How can a small helical protein grip a surface where greasy side chains sit among positive charges and exposed backbone? The nonpolar groups favor being covered, while any polar group that gets buried needs a partner to replace the water it loses. This site on a lysozyme from Acetobacteraceae poses that problem for a 73-residue minibinder.

Target sequence: MMDDSIRIATALLRRDDFEGLRLAPYLCPAGYWTIGIGNRFLADGSPVTARTPPLTENDALTLLQSTLTDLRKELRDAISVPLTPYQEGALLSWQFNIGSAAMYHSTLRRLLNQGQYSAAGEQLLRWDKACVKGEMVALPGLRKRRQLERAVYFGRAVTGISHNI

Starting binder sequence: MGFFGVSKEDEKLIRKAAKSNAKRAKKDPDFPLEAWTEFFVDQMFKDKGLSKKELKLHKKAFKKLQEEFLKEE

Predicted starting complex, target first:
């Protein structure tokens, strides 16, 4: 039973091939201190450091839920048309990765607000590059992540080993 | 200190990313240039302890250099 977009986005983001779940601080590939499910800041807004105490799994999930709740408010302010929980959950996973400002200026947002749901969903595949030391780098893992987000957006079940979705 | 009120180190990163972004925009008239500008500035600088004013300067530098690259070649 699927009940809301934050549960769907959480299932995507905690996948090992997305953000994963790490209870102790670690350096992400871009060199930022990270904890939980891709979080660079703690619940109190302070940055993660090498000295940040480990989280419990419940703390990590609570931290992510708080982040996604804020992102969902921004997404709902930006999108003027109805979204299913699958559409919204996929977009939250994407927004978590690219940032709200990029989402606000995206062609995806414009197409959605014009009622072009299918064309908007296809825009996810365009976000397959990252910034690595000032260079735009195509990452195969990022392309696959976008493909999975698109599948969820279009209502296809995304299965993962040891995951509910 | 670099020309835009940002460090020379940061200006170097901005120049690389802006050039890359401009190159994509030249190849694709539907490329969402502003969205990717926001993406790169966020990715490169949001965790560097910059104030909101400093981040705004970094974004302005990115846009200015990007515009210059769009006019080249």

Each step applies one or two changes, chosen by a script, to the working design, meaning the best binder so far. The structures, and the answers labelled Prediction, express how a computational model sees the interface; none comes from an experiment.

## Step 1: Positions 31 and 35

What happens when the binder takes p.Phe31Glu and p.Ala35Leu together?

Prediction: The variant ranks far lower, and the starting binder remains the working design. There, loop residue Phe31 only grazes target Arg126, while Ala35 in helix 2 rests against target His105 and Trp127. The variant cannot be placed reliably on the target. Leucine may crowd that spot, but either change could be responsible.

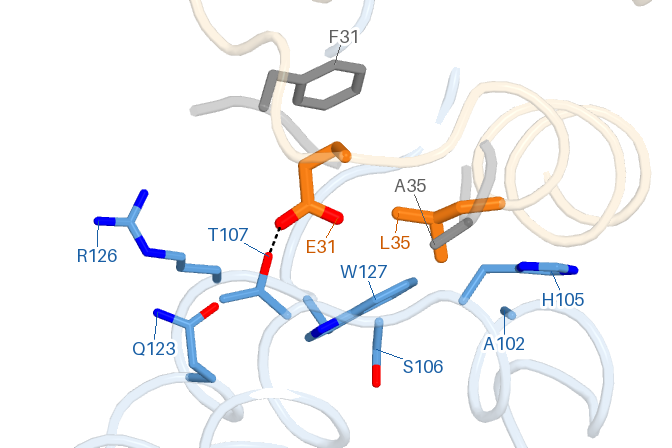
Binder changes p.Phe31Glu and p.Ala35Leu near target His105, Arg126 and Trp127, with old side chains gray, new ones orange and target residues blue. Here and below, any dashes link polar atoms that lie close in one sampled model; the text goes by what most predictions agree on, which may be fewer bonds.

## Step 2: Positions 17 and 30

How does the binder fare with p.Ala17Asn and p.Asp30Glu?

Prediction: The pair is predicted to be very harmful and is dropped. Ala17 in helix 1 lies against target Gly134, their backbones sharing a hydrogen bond, while loop residue Asp30 skims target Thr107 and Arg126. No dependable complex emerges afterward. Asparagine might push the paired backbones apart, though its effect is not isolated.

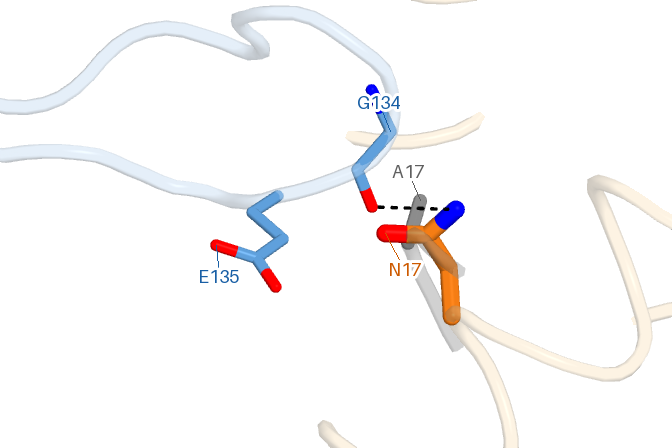
Binder change p.Ala17Asn beside target Gly134 and Glu135.

## Step 3: Position 21

What does a large aromatic ring, p.Asn21Trp, do in the binder's first helix?

Prediction: Modelled binding is sharply reduced, so Asn21 stays. The asparagine hardly reaches target Met136, and with tryptophan the binder's placement becomes uncertain. Rings often pack well against methionine, but there may be no room for one here.

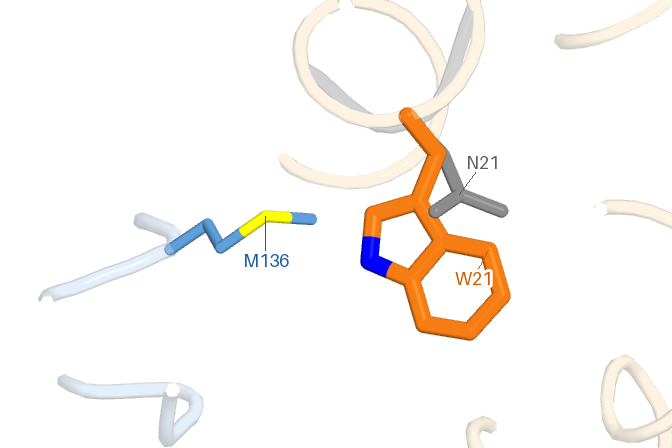
Binder change p.Asn21Trp, overlaid on the earlier design's pose, near target Met136.

## Step 4: Positions 24 and 39

Where does a binder carrying p.Arg24Tyr and p.Phe39Thr rank?

Prediction: It ranks much lower, and neither change is kept. Arg24 in helix 1 touches target Met136 and sits near the similarly charged Lys129. Phe39 in helix 2 covers a nonpolar patch of target Ile98, Trp127 and Ala130. The variant has no trustworthy fit, plausibly because threonine is too small and polar for that patch, although both changes could contribute.

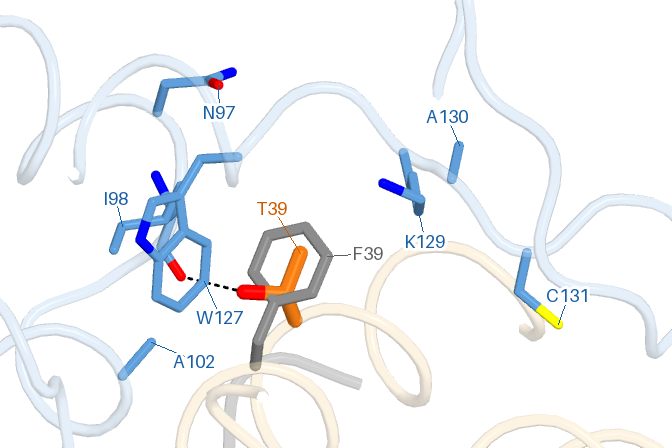
Binder change p.Phe39Thr among target Ile98, Trp127 and Ala130.

## Step 5: Positions 17 and 54

What follows from p.Ala17Lys and p.Glu54Gln in the binder?

Prediction: Expected binding is greatly reduced, and both are discarded. Glu54 in helix 3 has no consistent contact with the target, whereas Ala17 sits right against target Gly134. The new complex is too uncertain to read. As in step 2, suspicion falls on enlarging Ala17, without proof.

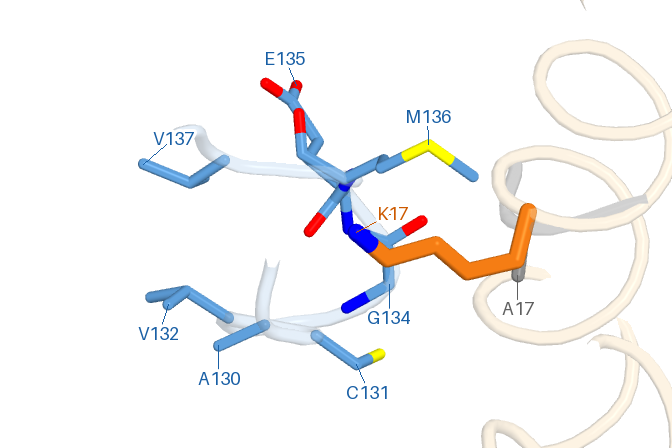
Binder change p.Ala17Lys, superimposed on the earlier design's pose, near target Gly134, Glu135 and Met136.

## Step 6: Position 21

How does a single ring, p.Asn21Phe, suit the binder's first helix?

Prediction: It is predicted to be strongly harmful, and asparagine remains. Its faint contact with target Met136 gives way to a complex with no settled arrangement. Two aromatic residues now give the same result, suggesting that this position tolerates bulk poorly or needs its polar amide.

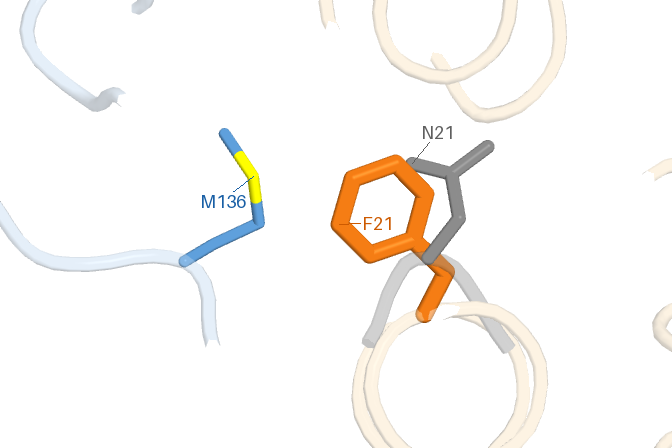
Binder change p.Asn21Phe next to target Met136.

## Step 7: Position 35

What is the effect of p.Ala35Tyr alone in the binder's second helix?

Prediction: The design ranks far lower and is set aside. Alanine's methyl group nestles against target His105 and Trp127, while the tyrosine variant finds no convincing placement. This isolates position 35 and, consistent with leucine in step 1, suggests that the helix runs too close to the target for a large side chain.

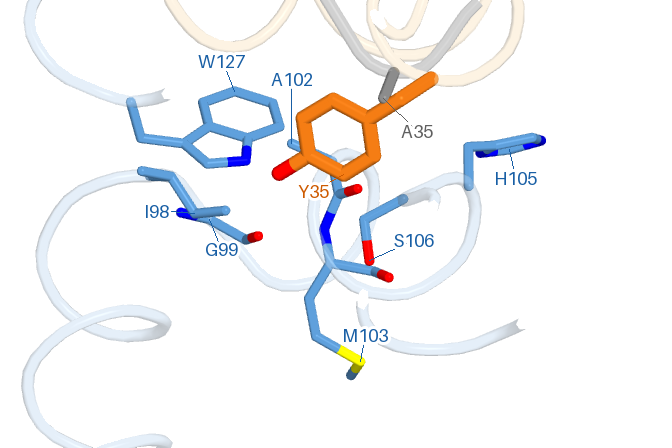
Binder change p.Ala35Tyr, laid over the earlier design's pose, near target Ala102, His105 and Trp127.

## Step 8: Positions 24 and 30

How does the binder respond to two tyrosines, p.Arg24Tyr and p.Asp30Tyr?

Prediction: Computed binding is reduced, so the starting binder still stands. Tyr24 removes the positive charge near target Lys129 and lies against both that lysine and Met136. Tyr30, like the aspartate before it, only brushes target Thr107 and Arg126. Elsewhere, binder Leu13 gains contact with target Gly134, and binder Ser20 hydrogen-bonds to the backbone of target Met136. These apparent gains do not explain the lower rank.

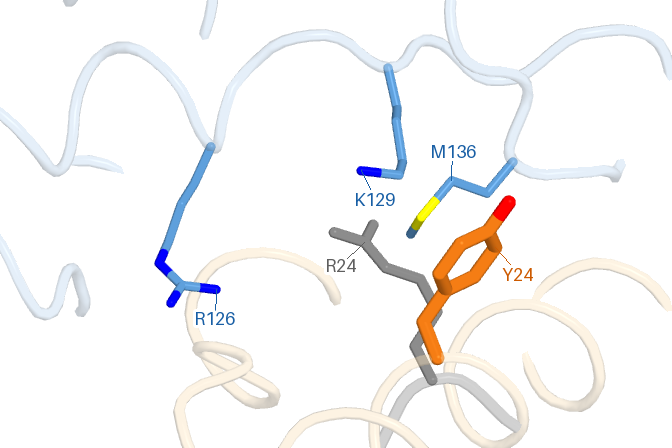
Binder change p.Arg24Tyr with target Arg126, Lys129 and Met136.

## Step 9: Position 32

What does p.Pro32Glu do in the loop before the binder's second helix?

Prediction: The change is predicted to be very helpful and enters the working design. Proline makes only glancing contact with target Thr107 and Arg126. Glutamate settles against Thr107, hydrogen-bonds to its side chain and backbone, and forms a salt bridge with Arg126. A carboxylate accepts hydrogen bonds and complements positive charge, which probably explains the fit.

Other contacts appear too: binder Lys16 hydrogen-bonds to the backbone of target Lys133, the backbone of binder Asp30 bonds to target Arg126, and binder Phe31 meets target Met136.

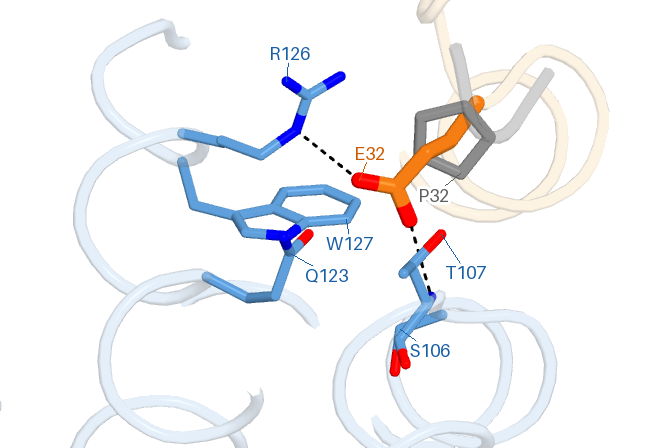
Binder change p.Pro32Glu near target Ser106, Thr107 and Arg126.

## Step 10: Position 32

How does a nonpolar side chain, p.Glu32Leu, compare in the same binder loop?

Prediction: It ranks much lower, so Glu32 is retained. Leucine's side chain cannot reproduce the hydrogen bonds to target Thr107 or the salt bridge to Arg126, and the complex becomes ill-defined. Proline lacks those bonds yet still docks, so leucine may also fit poorly or alter the loop's shape.

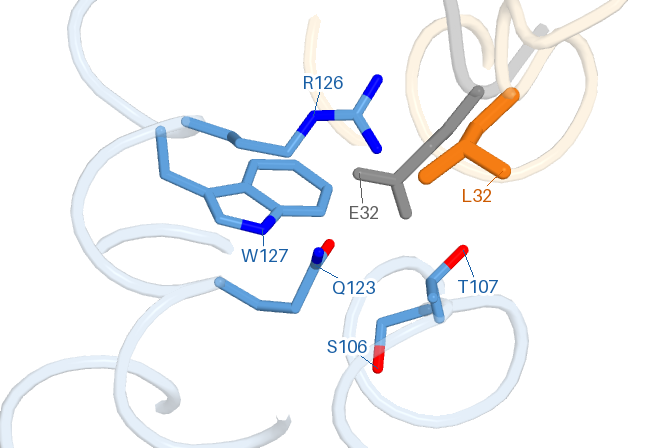
Binder change p.Glu32Leu beside target Thr107 and Arg126.

## Step 11: Position 34

What comes of p.Glu34Met in the binder's second helix?

Prediction: Modelled binding is reduced, and Glu34 stays. In the working design, this glutamate lies against target His105 and hydrogen-bonds to it. Methionine scarcely reaches the histidine. Binder Phe39 picks up a contact with target Lys129, but that apparently fails to offset the lost polar interaction.

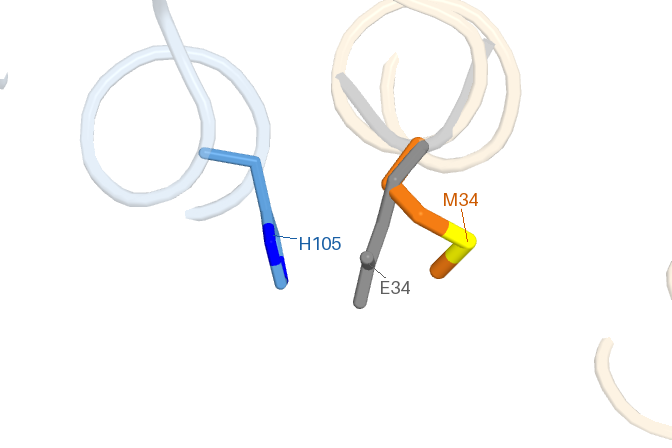
Binder change p.Glu34Met next to target His105.

## Step 12: Position 39

How does an acidic residue, p.Phe39Asp, affect the same binder helix?

Prediction: The change is predicted to be severely harmful and is rejected. Phenylalanine covers target Ile98, Trp127 and Ala130, while aspartate leaves the binder without a reliable placement. Burying a charge against nonpolar groups is costly, and this result, like threonine in step 4, suggests that the patch favors a large hydrophobic partner.

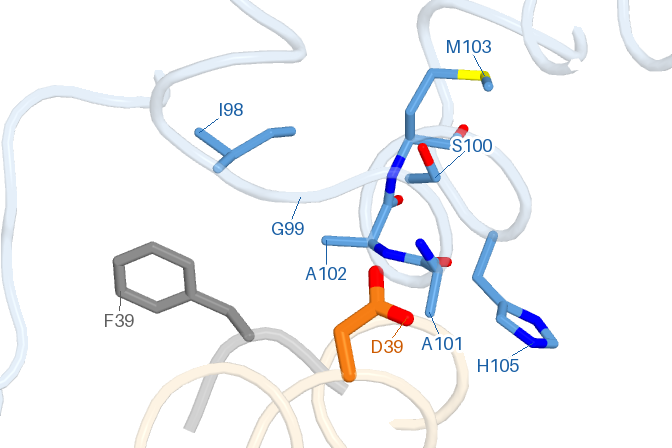
Binder change p.Phe39Asp, overlaid on the earlier design's pose, near target Ile98, Ala102 and His105.

## Step 13: Positions 32 and 36

Where do p.Glu32Arg and p.Trp36Leu leave the binder?

Prediction: It ranks far lower, and the working design carries on without them. Glu32 pairs with target Thr107 and Arg126, and Trp36 in helix 2 spans target Trp127, Lys129 and Met136. The variant yields no credible complex. Arginine may repel target Arg126, and leucine may leave a gap, but their effects cannot be separated.

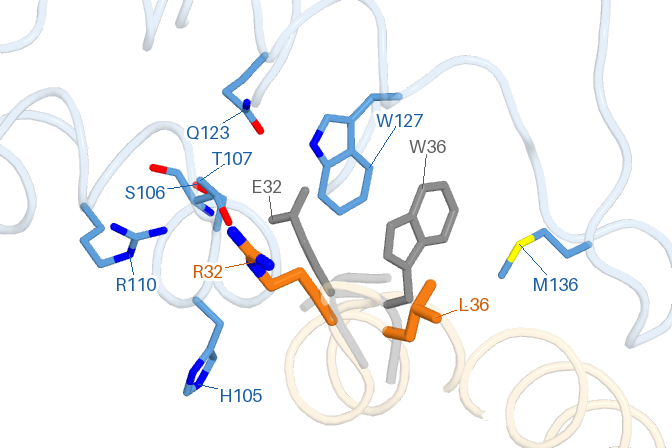
Binder changes p.Glu32Arg and p.Trp36Leu, placed on the earlier design's pose, near target Thr107, Trp127 and Met136.

## Step 14: Positions 24 and 43

What happens when the binder combines p.Arg24Glu and p.Gln43Phe?

Prediction: Computed binding is improved, and both join Glu32 in the working design. Glu24 keeps the contact with target Met136 and rests against Lys129, removing the pairing of positive charges, though no salt bridge appears. In helix 2, Gln43 touches target Cys131 and hydrogen-bonds through its backbone to target Tyr32. Its replacement, Phe43, spreads across target Ala30, Tyr32 and Cys131, with its backbone bonding to target Arg40 instead.

Meanwhile, binder Phe39 trades target Trp127 for Cys131, and binder Glu32 loses its salt bridge to target Arg126. Less repulsion, broader nonpolar packing or both could account for the net gain.

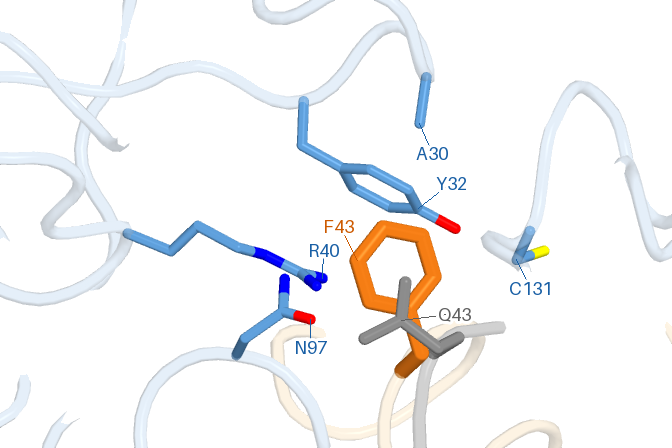
Binder change p.Gln43Phe among target Ala30, Tyr32, Arg40 and Cys131.

## Step 15: Position 36

How does a smaller aromatic, p.Trp36Phe, serve the binder?

Prediction: The variant ranks lower, so Trp36 is kept. Phenylalanine still meets target Trp127 and Met136 but loses tryptophan's contact with Lys129. The broader double ring seems better able to span this surface, a reading that also fits leucine in step 13.

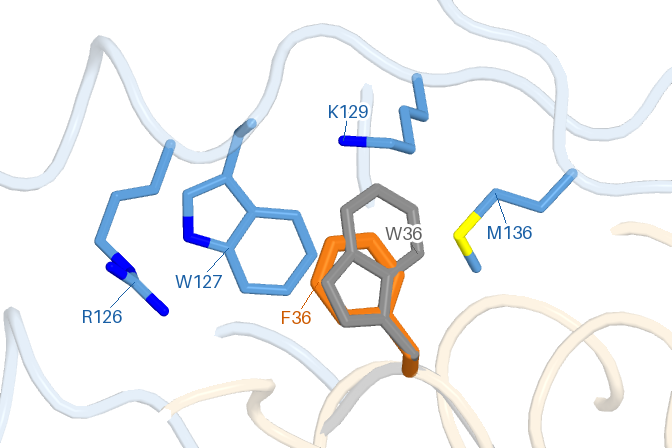
Binder change p.Trp36Phe with target Trp127, Lys129 and Met136.

## Step 16: Position 39

What does adding a hydroxyl group through p.Phe39Tyr do to the binder?

Prediction: It is predicted to be harmless, ranking about the same, and Phe39 remains. Both rings lie against target Ile98, Ala130 and Cys131. Tyrosine adds a hydrogen bond to the backbone of Cys131, which perhaps only repays the cost of taking its hydroxyl out of water.

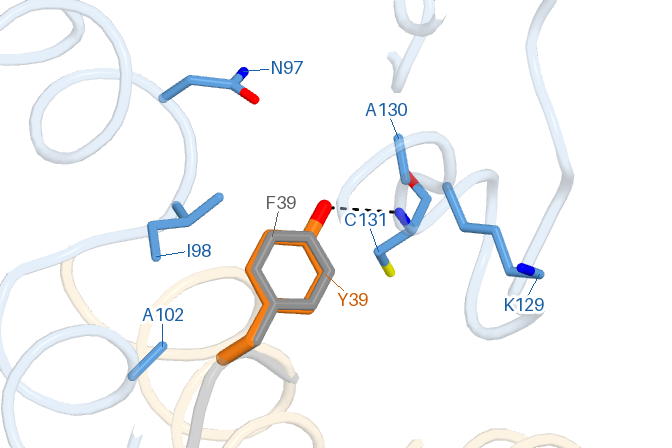
Binder change p.Phe39Tyr near target Ile98, Ala130 and Cys131.

## What this target wants

The best design overall carries p.Arg24Glu, p.Pro32Glu and p.Gln43Phe. It ranks far higher than the start, and its interface is predicted with confidence.

Final binder sequence: MGFFGVSKEDEKLIRKAAKSNAKEAKKDPDFELEAWTEFFVDFMFKDKGLSKKELKLHKKAFKKLQEEFLKEE

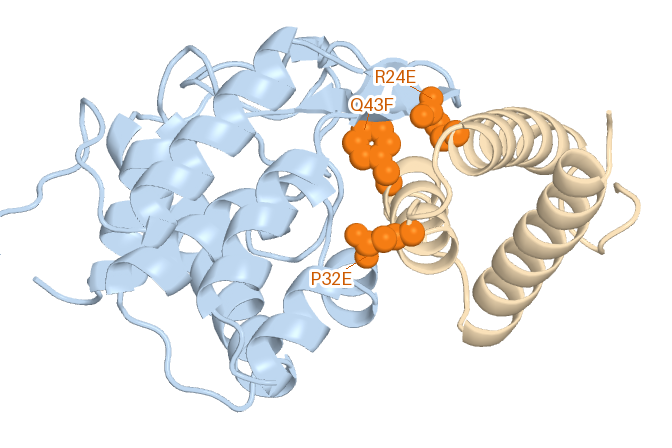
The whole final complex, with the target pale blue, the binder pale orange and side chains that differ from the start as orange spheres.

The predictions favor an aromatic face on the binder's second helix: tryptophan at 36 against target Trp127, Lys129 and Met136, and phenylalanine or tyrosine at 39 over target Ile98, Ala130 and Cys131. Binder Phe40 and Met44 extend that face, though neither is tested. Phenylalanine at 43 and glutamate at 24 are favored as a pair.

Around this core, the predictions favor well-placed polar partners, above all binder Glu32 for target Thr107, along with binder Glu34 for target His105. Where the proteins approach closely, small residues seem to suit the binder: alanine at 35 and, less certainly, at 17, whose backbone bonds to target Gly134.

The same predictions argue against aromatic rings at binder position 21, bulk at 35 and probably 17, leucine and possibly arginine at 32, methionine at 34, smaller side chains at 36, and short polar or charged ones at 39.